# Minibinder substitutions against an RsbRD N-terminal domain protein

The target is a bacterial protein annotated as containing the N-terminal domain of the RsbT co-antagonist RsbRD. The sequence used here may be just one domain of it.

Target sequence: MSLTQSLAAKKQEILKSWFQTTVDSYPADTARFLKGQKDPFANPVGKATYQSLDALLDALATGAGRDAMASALDPILRIRAVQTFTPSMATSFVFSLKQIIRKHLPGRGSDADLDMGGLDRQIDEMAMAAFDIYVACREKIYELKATESRNQFFGSLKRAGLIVEAEADGPGF

The site is built from helices and their adjoining loops, and is approached by a helical minibinder of 72 residues.

Starting binder: GLSKEQKKKIKSQLKAAKAYKKLAKKKGLKKEAKQLKEIEDELKDMLEKDLDDIFNEVYQELIYTVAIVISQ

Predicted starting complex, target first:
């Protein structure tokens, strides 16, 4: 059985375990809610997290490139960037995948031809992509926070349609 | 206008906005509680006026505000 076939056969078990491990990085009460609230519109963080992990497993199983992994990572990392994680805690869910897959795939004796080294390299690439995306998100948040006190009033006016961004409505030089 | 599916989603999002607003108040998160009240009002306005042009924008505001509340 190929690595692609093995991952596809165990995808739902891996996804369930990966989701639980990923949300367990939150405080216990929050983790319990994210795991227990099944209405995706009442649990938007849980829904976005689950969808990102689902897409990441598909990308991993098909050998999809960095662009597919980045697209799948973006929603979960944007959420984590606005939360109170350290960078390592925000991205740690990617590293947990190596052990989760090993727990759900058959033992080495029964699947000796699986390319686990190639799988580890793909997960390492996913982790590097996650780092780049997280840093970019945090940089944008830091820029916005640095100007927030000056611009908090203008945010309300923009929502009401009373002003436009100065950089978007510059004079016609 | 809003489809029947979009109205069902907005009603569920409205229930979520109310619940997370209460949680934000319990946690002392005044800015987030105010934002969730604004989101609640936007969702009500969308239902009353059958507006579909800001649906995705309001949903994104809900996601990120909830993300902050649950992380505190």
């Amino acid at each position: 059985m190929s690595l692609t076939q093995s991952l596809a056969a165990k995808k739902q078990e891996i996804l369930k375990s990966w989701f639980q491990t990923t949300v367990d990085s939150y405080p216990a009460d929050t983790a319990r809610f994210l795991k227990g609230q099944k209405d995706p519109f009442a649990n938007p963080v849980g829904k976005a997290t689950y969808q990102s992990l689902d897409a990441l497993l598909d990308a991993l199983a098909t050998g999809a490139g960095r662009d597919a992994m980045a697209s799948a990572l973006d929603p979960i990392l944007r959420i984590r960037a606005v939360q109170t994680f350290t960078p390592s805690m925000a991205t740690s869910f990617v590293f947990s995948l190596k052990q989760i897959i090993r727990k759900h795939l058959p033992g080495r004796g029964s699947d000796a031809d699986l390319d686990m080294g190639g799988l580890d390299r793909q997960i390492d690439e996913m982790a590097m992509a996650a780092f780049d995306i997280y840093v970019a998100c945090r940089e944008k948040i830091y820029e916005l926070k640095a100007t927030e006190s000056r611009n908090q009033f203008f945010g309300s006016l923009k929502r009401a349609g009373l002003i436009v961004e100065a950089e978007a409505d510059g004079p016609g030089f | 206008g809003l489809s029947k599916e979009q109205k069902k989603k907005i009603k569920s999002q409205l229930k979520a906005a109310k619940a997370y607003k209460k949680l934000a108040k319990k946690k002392g998160l005044k800015k987030e509680a105010k934002q969730l009240k604004e989101i609640e009002d936007e969702l009500k306005d969308m239902l009353e006026k059958d507006l579909d042009d800001i649906f995705n924008e309001v949903y994104q505001e809900l996601i990120y505000t909830v993300a902050i509340v649950i992380s505190q």

At the start, binder helix 1 lies against the target's D39, F41 and A42, all loop residues, and reaches its F33. Binder helix 3 runs across the target's P44, V45, R78, I79, V82 and Q83, and also meets its T30 and L34.

All structures and outcomes here are computed predictions, and none has been tested by experiment. Each trial makes a substitution in the template, meaning the best design so far, and is judged against it. Substitutions always refer to binder residues.

## Trial 1: Q13D

Q13D is predicted to weaken binding. In the template, Q13 of helix 1 rests against the target's F41, whereas the variant cannot be placed on the target with confidence. Aspartate is shorter, charged and less suited to a helix, so it is probably a poor neighbour for this aromatic ring. Q13 stays.

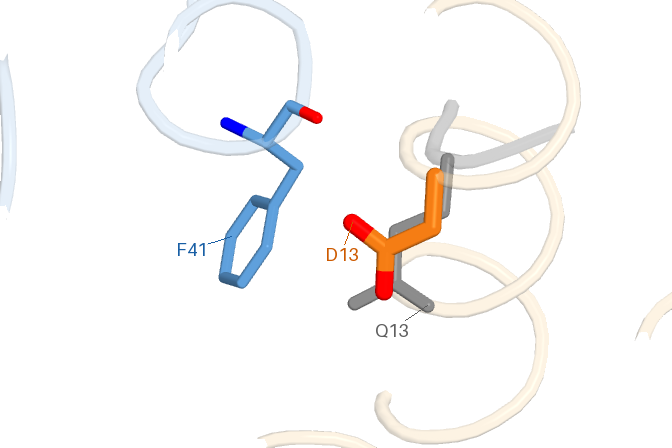
Q13D beside the target's F41, with the variant laid onto the earlier pose, the old side chain gray, the new one orange and the target blue. These views use one predicted model apiece and draw its polar contacts as dashes; the text follows the consensus of the predictions, so the two can differ.

## Trial 2: Q13F

Variant Q13F is classed as preserving predicted affinity. The phenylalanine meets the target's F41, as glutamine does, but the pose shifts. Binder Y20 gains a hydrogen bond to the backbone of target A42, while binder S12 loses its bond to target D39 and binder A16 leaves target A42. These changes may offset each other. The template keeps Q13.

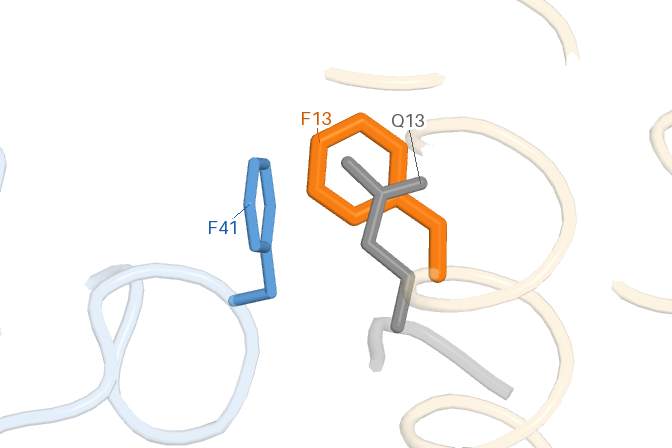
Q13F shown with the target's F41.

## Trial 3: E61L

With E61L, modelled binding is essentially unaffected. Position 61 is on helix 3, but neither glutamate nor leucine makes lasting contact with the target. The added hydrophobic surface apparently finds nothing to settle against, and the substitution is not kept.

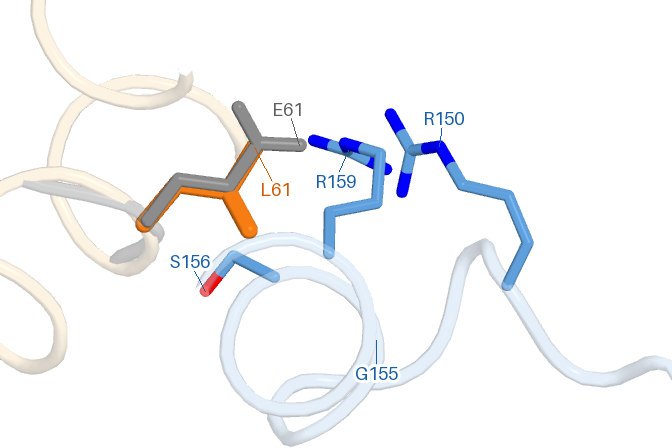
E61L with the target's R150, G155, S156 and R159, the old binder laid onto the new pose.

## Trial 4: E42W

With E42W in place, the binder is expected to bind about as well as before. The pose moves, yet the large tryptophan on helix 2 has no more of a stable hold on the target than the glutamate it replaces. The template retains E42.

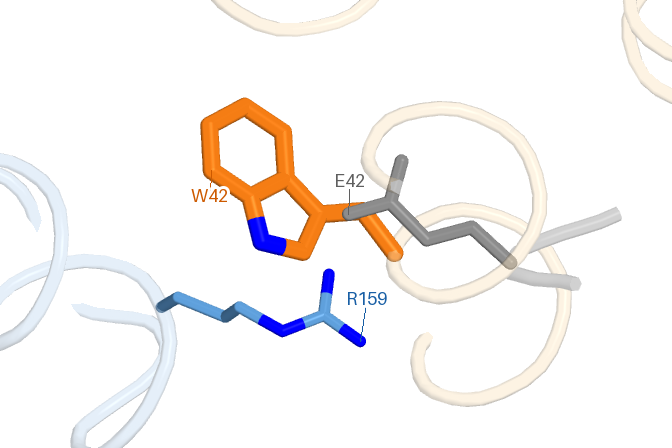
E42W shown with the target's R159.

## Trial 5: E61F

Under E61F, the predicted complex stays about as strong as before. The pose shifts, but phenylalanine, like glutamate and leucine here, forms no persistent target contact. Position 61 seems indifferent to whether it is acidic or hydrophobic, and E61 remains.

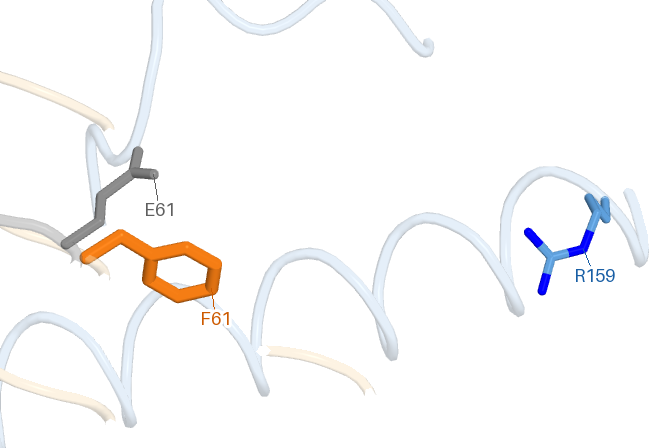
E61F shown with the target's R159.

## Trial 6: Q35R

Q35R moves predicted binding neither up nor down to any real extent. Neither side chain at this helix 2 position engages the target consistently, so the new positive charge appears to lack a partner. The template is unchanged.

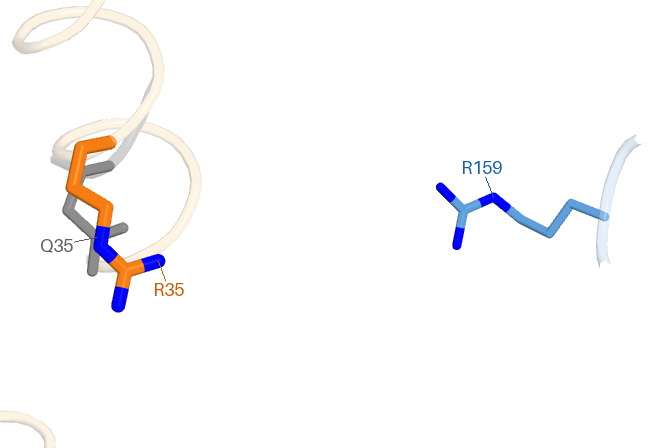
Q35R shown with the target's R159.

## Trial 7: Y64V

Y64V leaves computed binding roughly as it is. The tyrosine on helix 3 spreads over the target's R78, I79 and V82, while the much smaller valine reaches only V82. The contacts do not explain why this loss costs so little, though it suggests that the ring is dispensable in this template. Y64 stays.

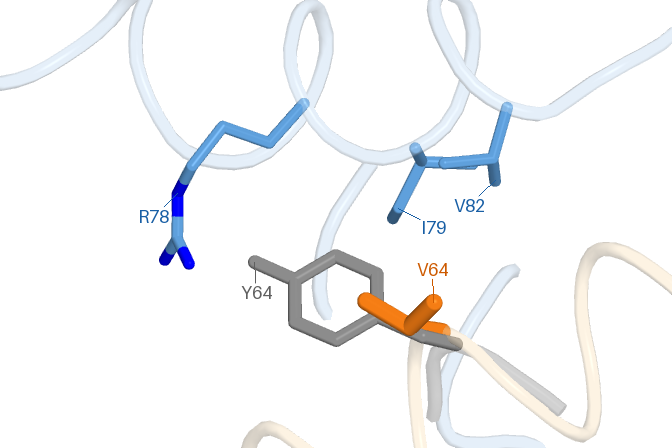
Y64V with the target's R78, I79 and V82.

## Trial 8: A67G

Variant A67G counts as affinity-lowering in the prediction. A67 of helix 3 sits against the target's Q83 and hydrogen-bonds to it through the binder backbone. With glycine, no reliable pose emerges. Glycine could make the same backbone bond, so the likelier causes are the missing methyl group and a more flexible helix. A67 is retained.

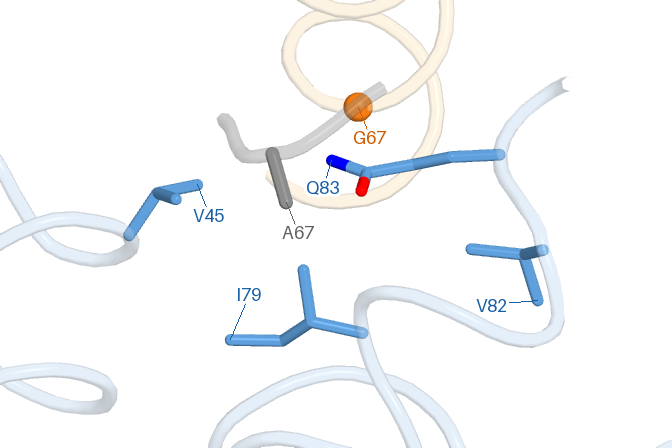
A67G with the target's V45, I79, V82 and Q83.

## Trial 9: Y59F

For Y59F, predicted binding is little affected. The substitution removes only a hydroxyl from this helix 3 residue, and either ring lies on the target's P44. Aromatic rings pair well with proline, which seems to be all this template needs here. Y59 is left in place.

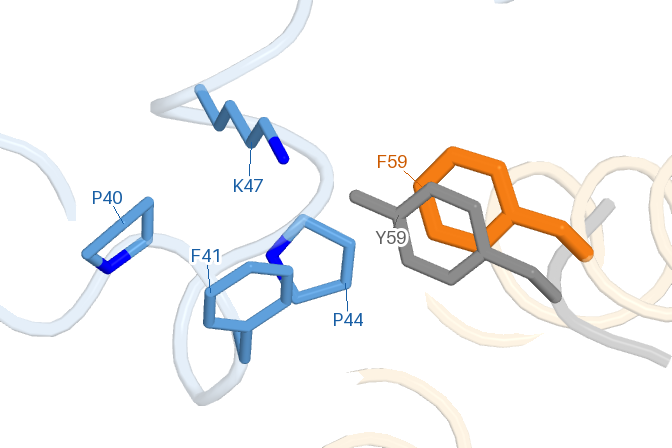
Y59F with the target's P40, F41, P44 and K47.

## Trial 10: S12M

Carrying S12M, the binder is expected to hold the target about equally well. S12 of helix 1 hydrogen-bonds to the target's D39 and touches its F41. Methionine gives up the bond but leans on both residues, and elsewhere binder Y64 forms a hydrogen bond to target R78. The exchange appears to be even, and S12 stays.

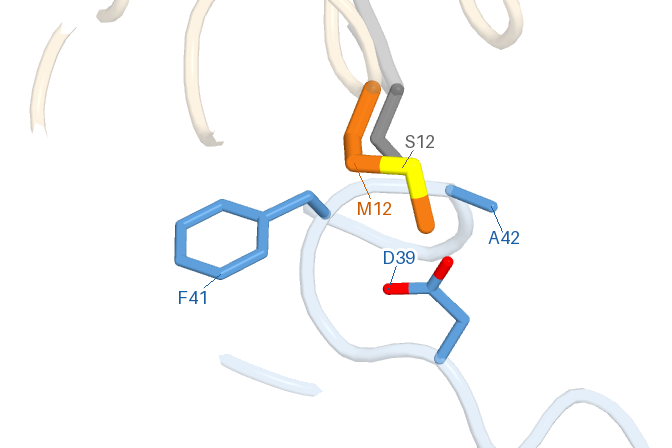
S12M with the target's D39, F41 and A42.

## Trial 11: I63L

Owing to I63L, the modelled complex strengthens. Isoleucine at this helix 3 position touches only the target's I79, whereas leucine also reaches its P44, V45 and A48. The side chains are the same size, but leucine branches farther from the backbone, which plausibly lets it fill the hydrophobic patch between these target helices. I63L enters the template.

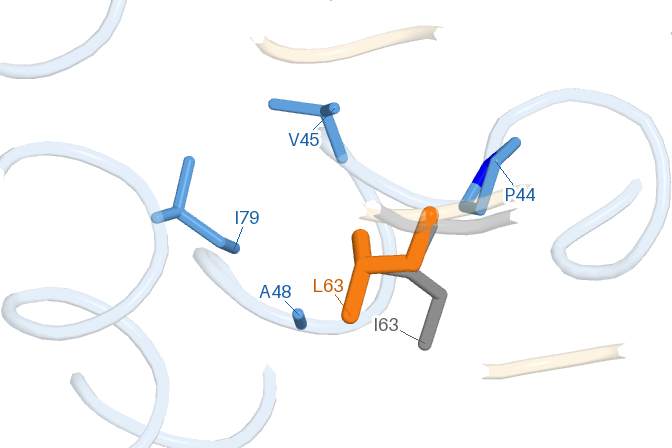
I63L with the target's P44, V45, A48 and I79.

## Trial 12: L62R

L62R pushes predicted binding sharply downward. In the current template, L62 of helix 3 lies against the target's P44. The arginine variant has no dependable pose. A long side chain with a full positive charge may be hard to accommodate so close to the proline. The substitution is discarded.

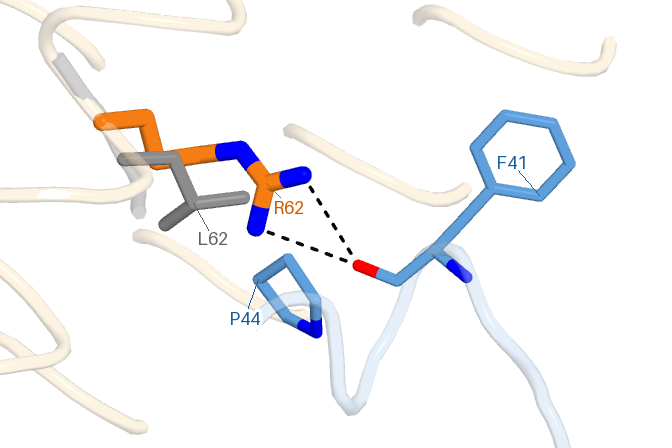
L62R with the target's F41 and P44.

## Trial 13: L62H

L62H is predicted to strengthen binding greatly. Histidine keeps the contact that leucine makes with the target's P44. Elsewhere, new hydrogen bonds reach the target's loop backbone, from binder Y20 to A42 and from binder Y59 to P40.

A compact, polar and largely uncharged ring may seat the binder against this loop in a way that neither leucine nor arginine does. The Y20 bond also appears in trial 2 without a net gain, so it is unlikely to be the whole explanation. The template now carries L62H and I63L.

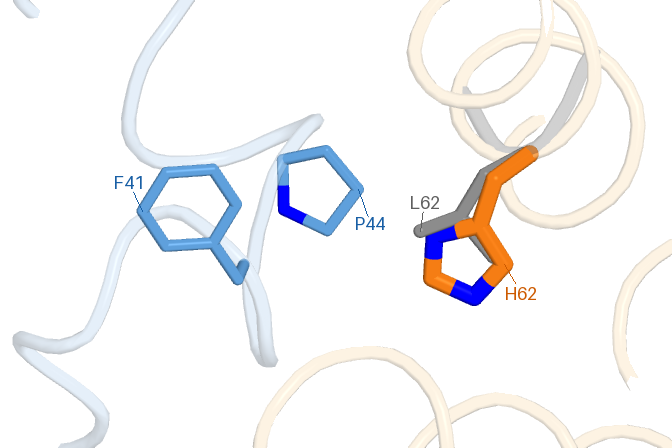
L62H with the target's F41 and P44.

## Trial 14: S71D

Variant S71D is classed as strongly lowering predicted affinity. S71, at the end of helix 3, touches the target's Q83 and makes a backbone hydrogen bond to its T84. Aspartate keeps the Q83 contact, lies against T84 and hydrogen-bonds to that residue, including its backbone.

Farther away, binder K9 and F55 lose the target's F41 while binder L43 and H62 move onto it, and binder A67 no longer nestles against target Q83. The richer local bonding may come at the price of disturbed packing, or of a partly buried charge. S71 stays.

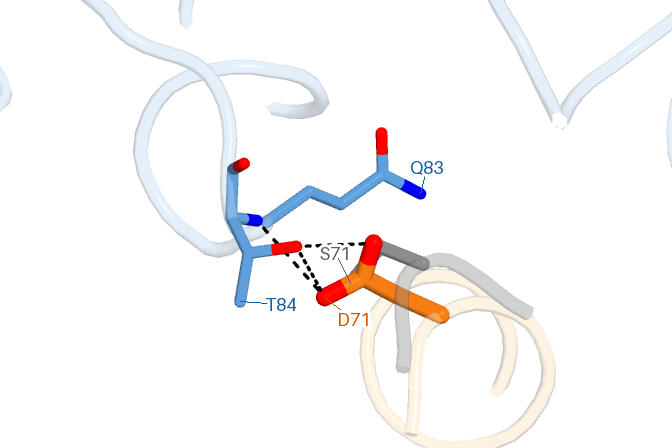
S71D with the target's Q83 and T84.

## Trial 15: Q35E

In the case of Q35E, computed binding is much the same. Glutamate, like glutamine and arginine at this helix 2 position, has no sustained contact with the target. Neither sign of charge appears to matter here, and Q35 remains.

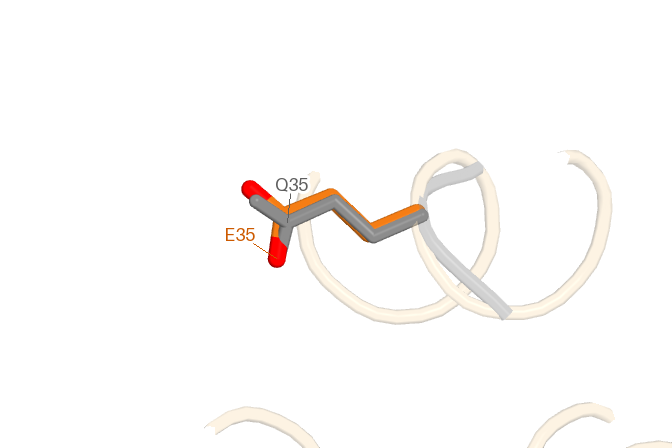
Q35E, with no target residue near enough to be drawn.

## Trial 16: Q13F

With Q13F in place on the current template, the binder is predicted to bind better. Q13 now only grazes the target's F41, and phenylalanine makes firm contact with that ring, although binder I70 loses touch with target T30.

The same substitution is neutral in trial 2, before I63L and L62H. Those changes may hold the binder so that the aromatic pairing adds to the interface without costing the neighbouring contacts on helix 1. Q13F is carried forward.

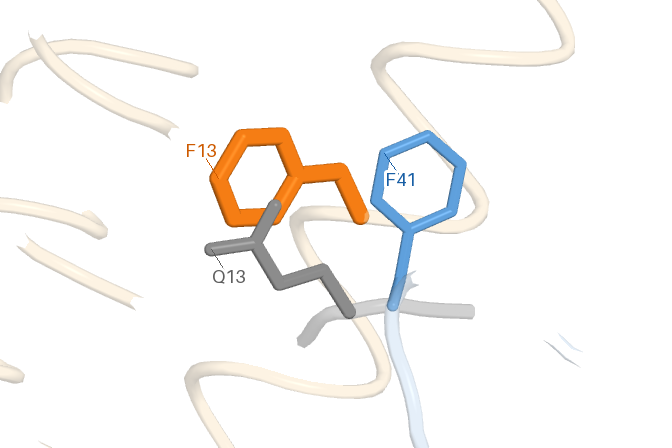
Q13F in the template carrying I63L and L62H, shown with the target's F41.

## The resulting design

The best design combines Q13F, L62H and I63L. It is predicted to bind far better than the starting binder, and its interface is modelled with confidence.

Final binder: GLSKEQKKKIKSFLKAAKAYKKLAKKKGLKKEAKQLKEIEDELKDMLEKDLDDIFNEVYQEHLYTVAIVISQ

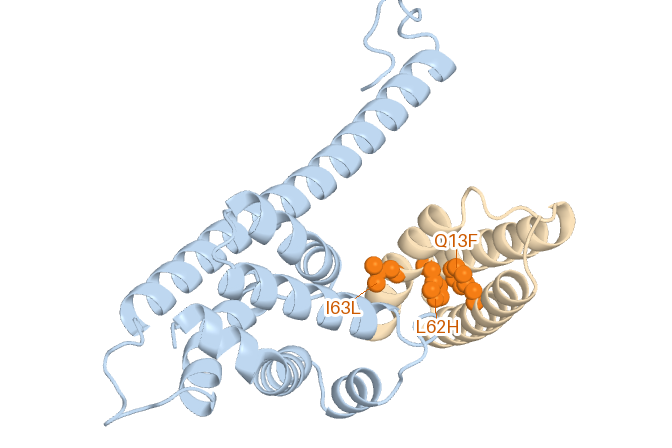
The whole final complex, with the target pale blue, the binder pale orange and the side chains that differ from the start as orange spheres.

## What the target wants from a binder

The predictions favor a binder that surrounds the target's F41 and bonds to the backbone of its loop. In the final model, binder K9, S12, F13, A16, F55 and Y59 gather around that ring, while binder Y59, H62 and Y20 hydrogen-bond to the backbone of target P40, F41 and A42, respectively. Histidine is the preferred residue at binder position 62, and phenylalanine helps at position 13 once H62 and L63 are present. The Y59 hydroxyl is dispensable early on, but its removal is untested after its bond forms.

Along helix 3, the predictions favor well-fitted nonpolar side chains. Leucine at binder position 63 spans the target's P44, V45, A48 and I79, flanked by binder V66, I68 and I70 on target P44, V82 and V45. Small residues, binder A67 and S71, suit the approach to target Q83.

The substitutions to avoid are those that put a charge at binder position 13, 62 or 71, at least as Q13D, L62R and S71D, along with glycine at 67. Binder positions 12 and 64 tolerate the replacements tried, while changes at 35, 42 and 61, which lack stable target contacts, bring no predicted benefit.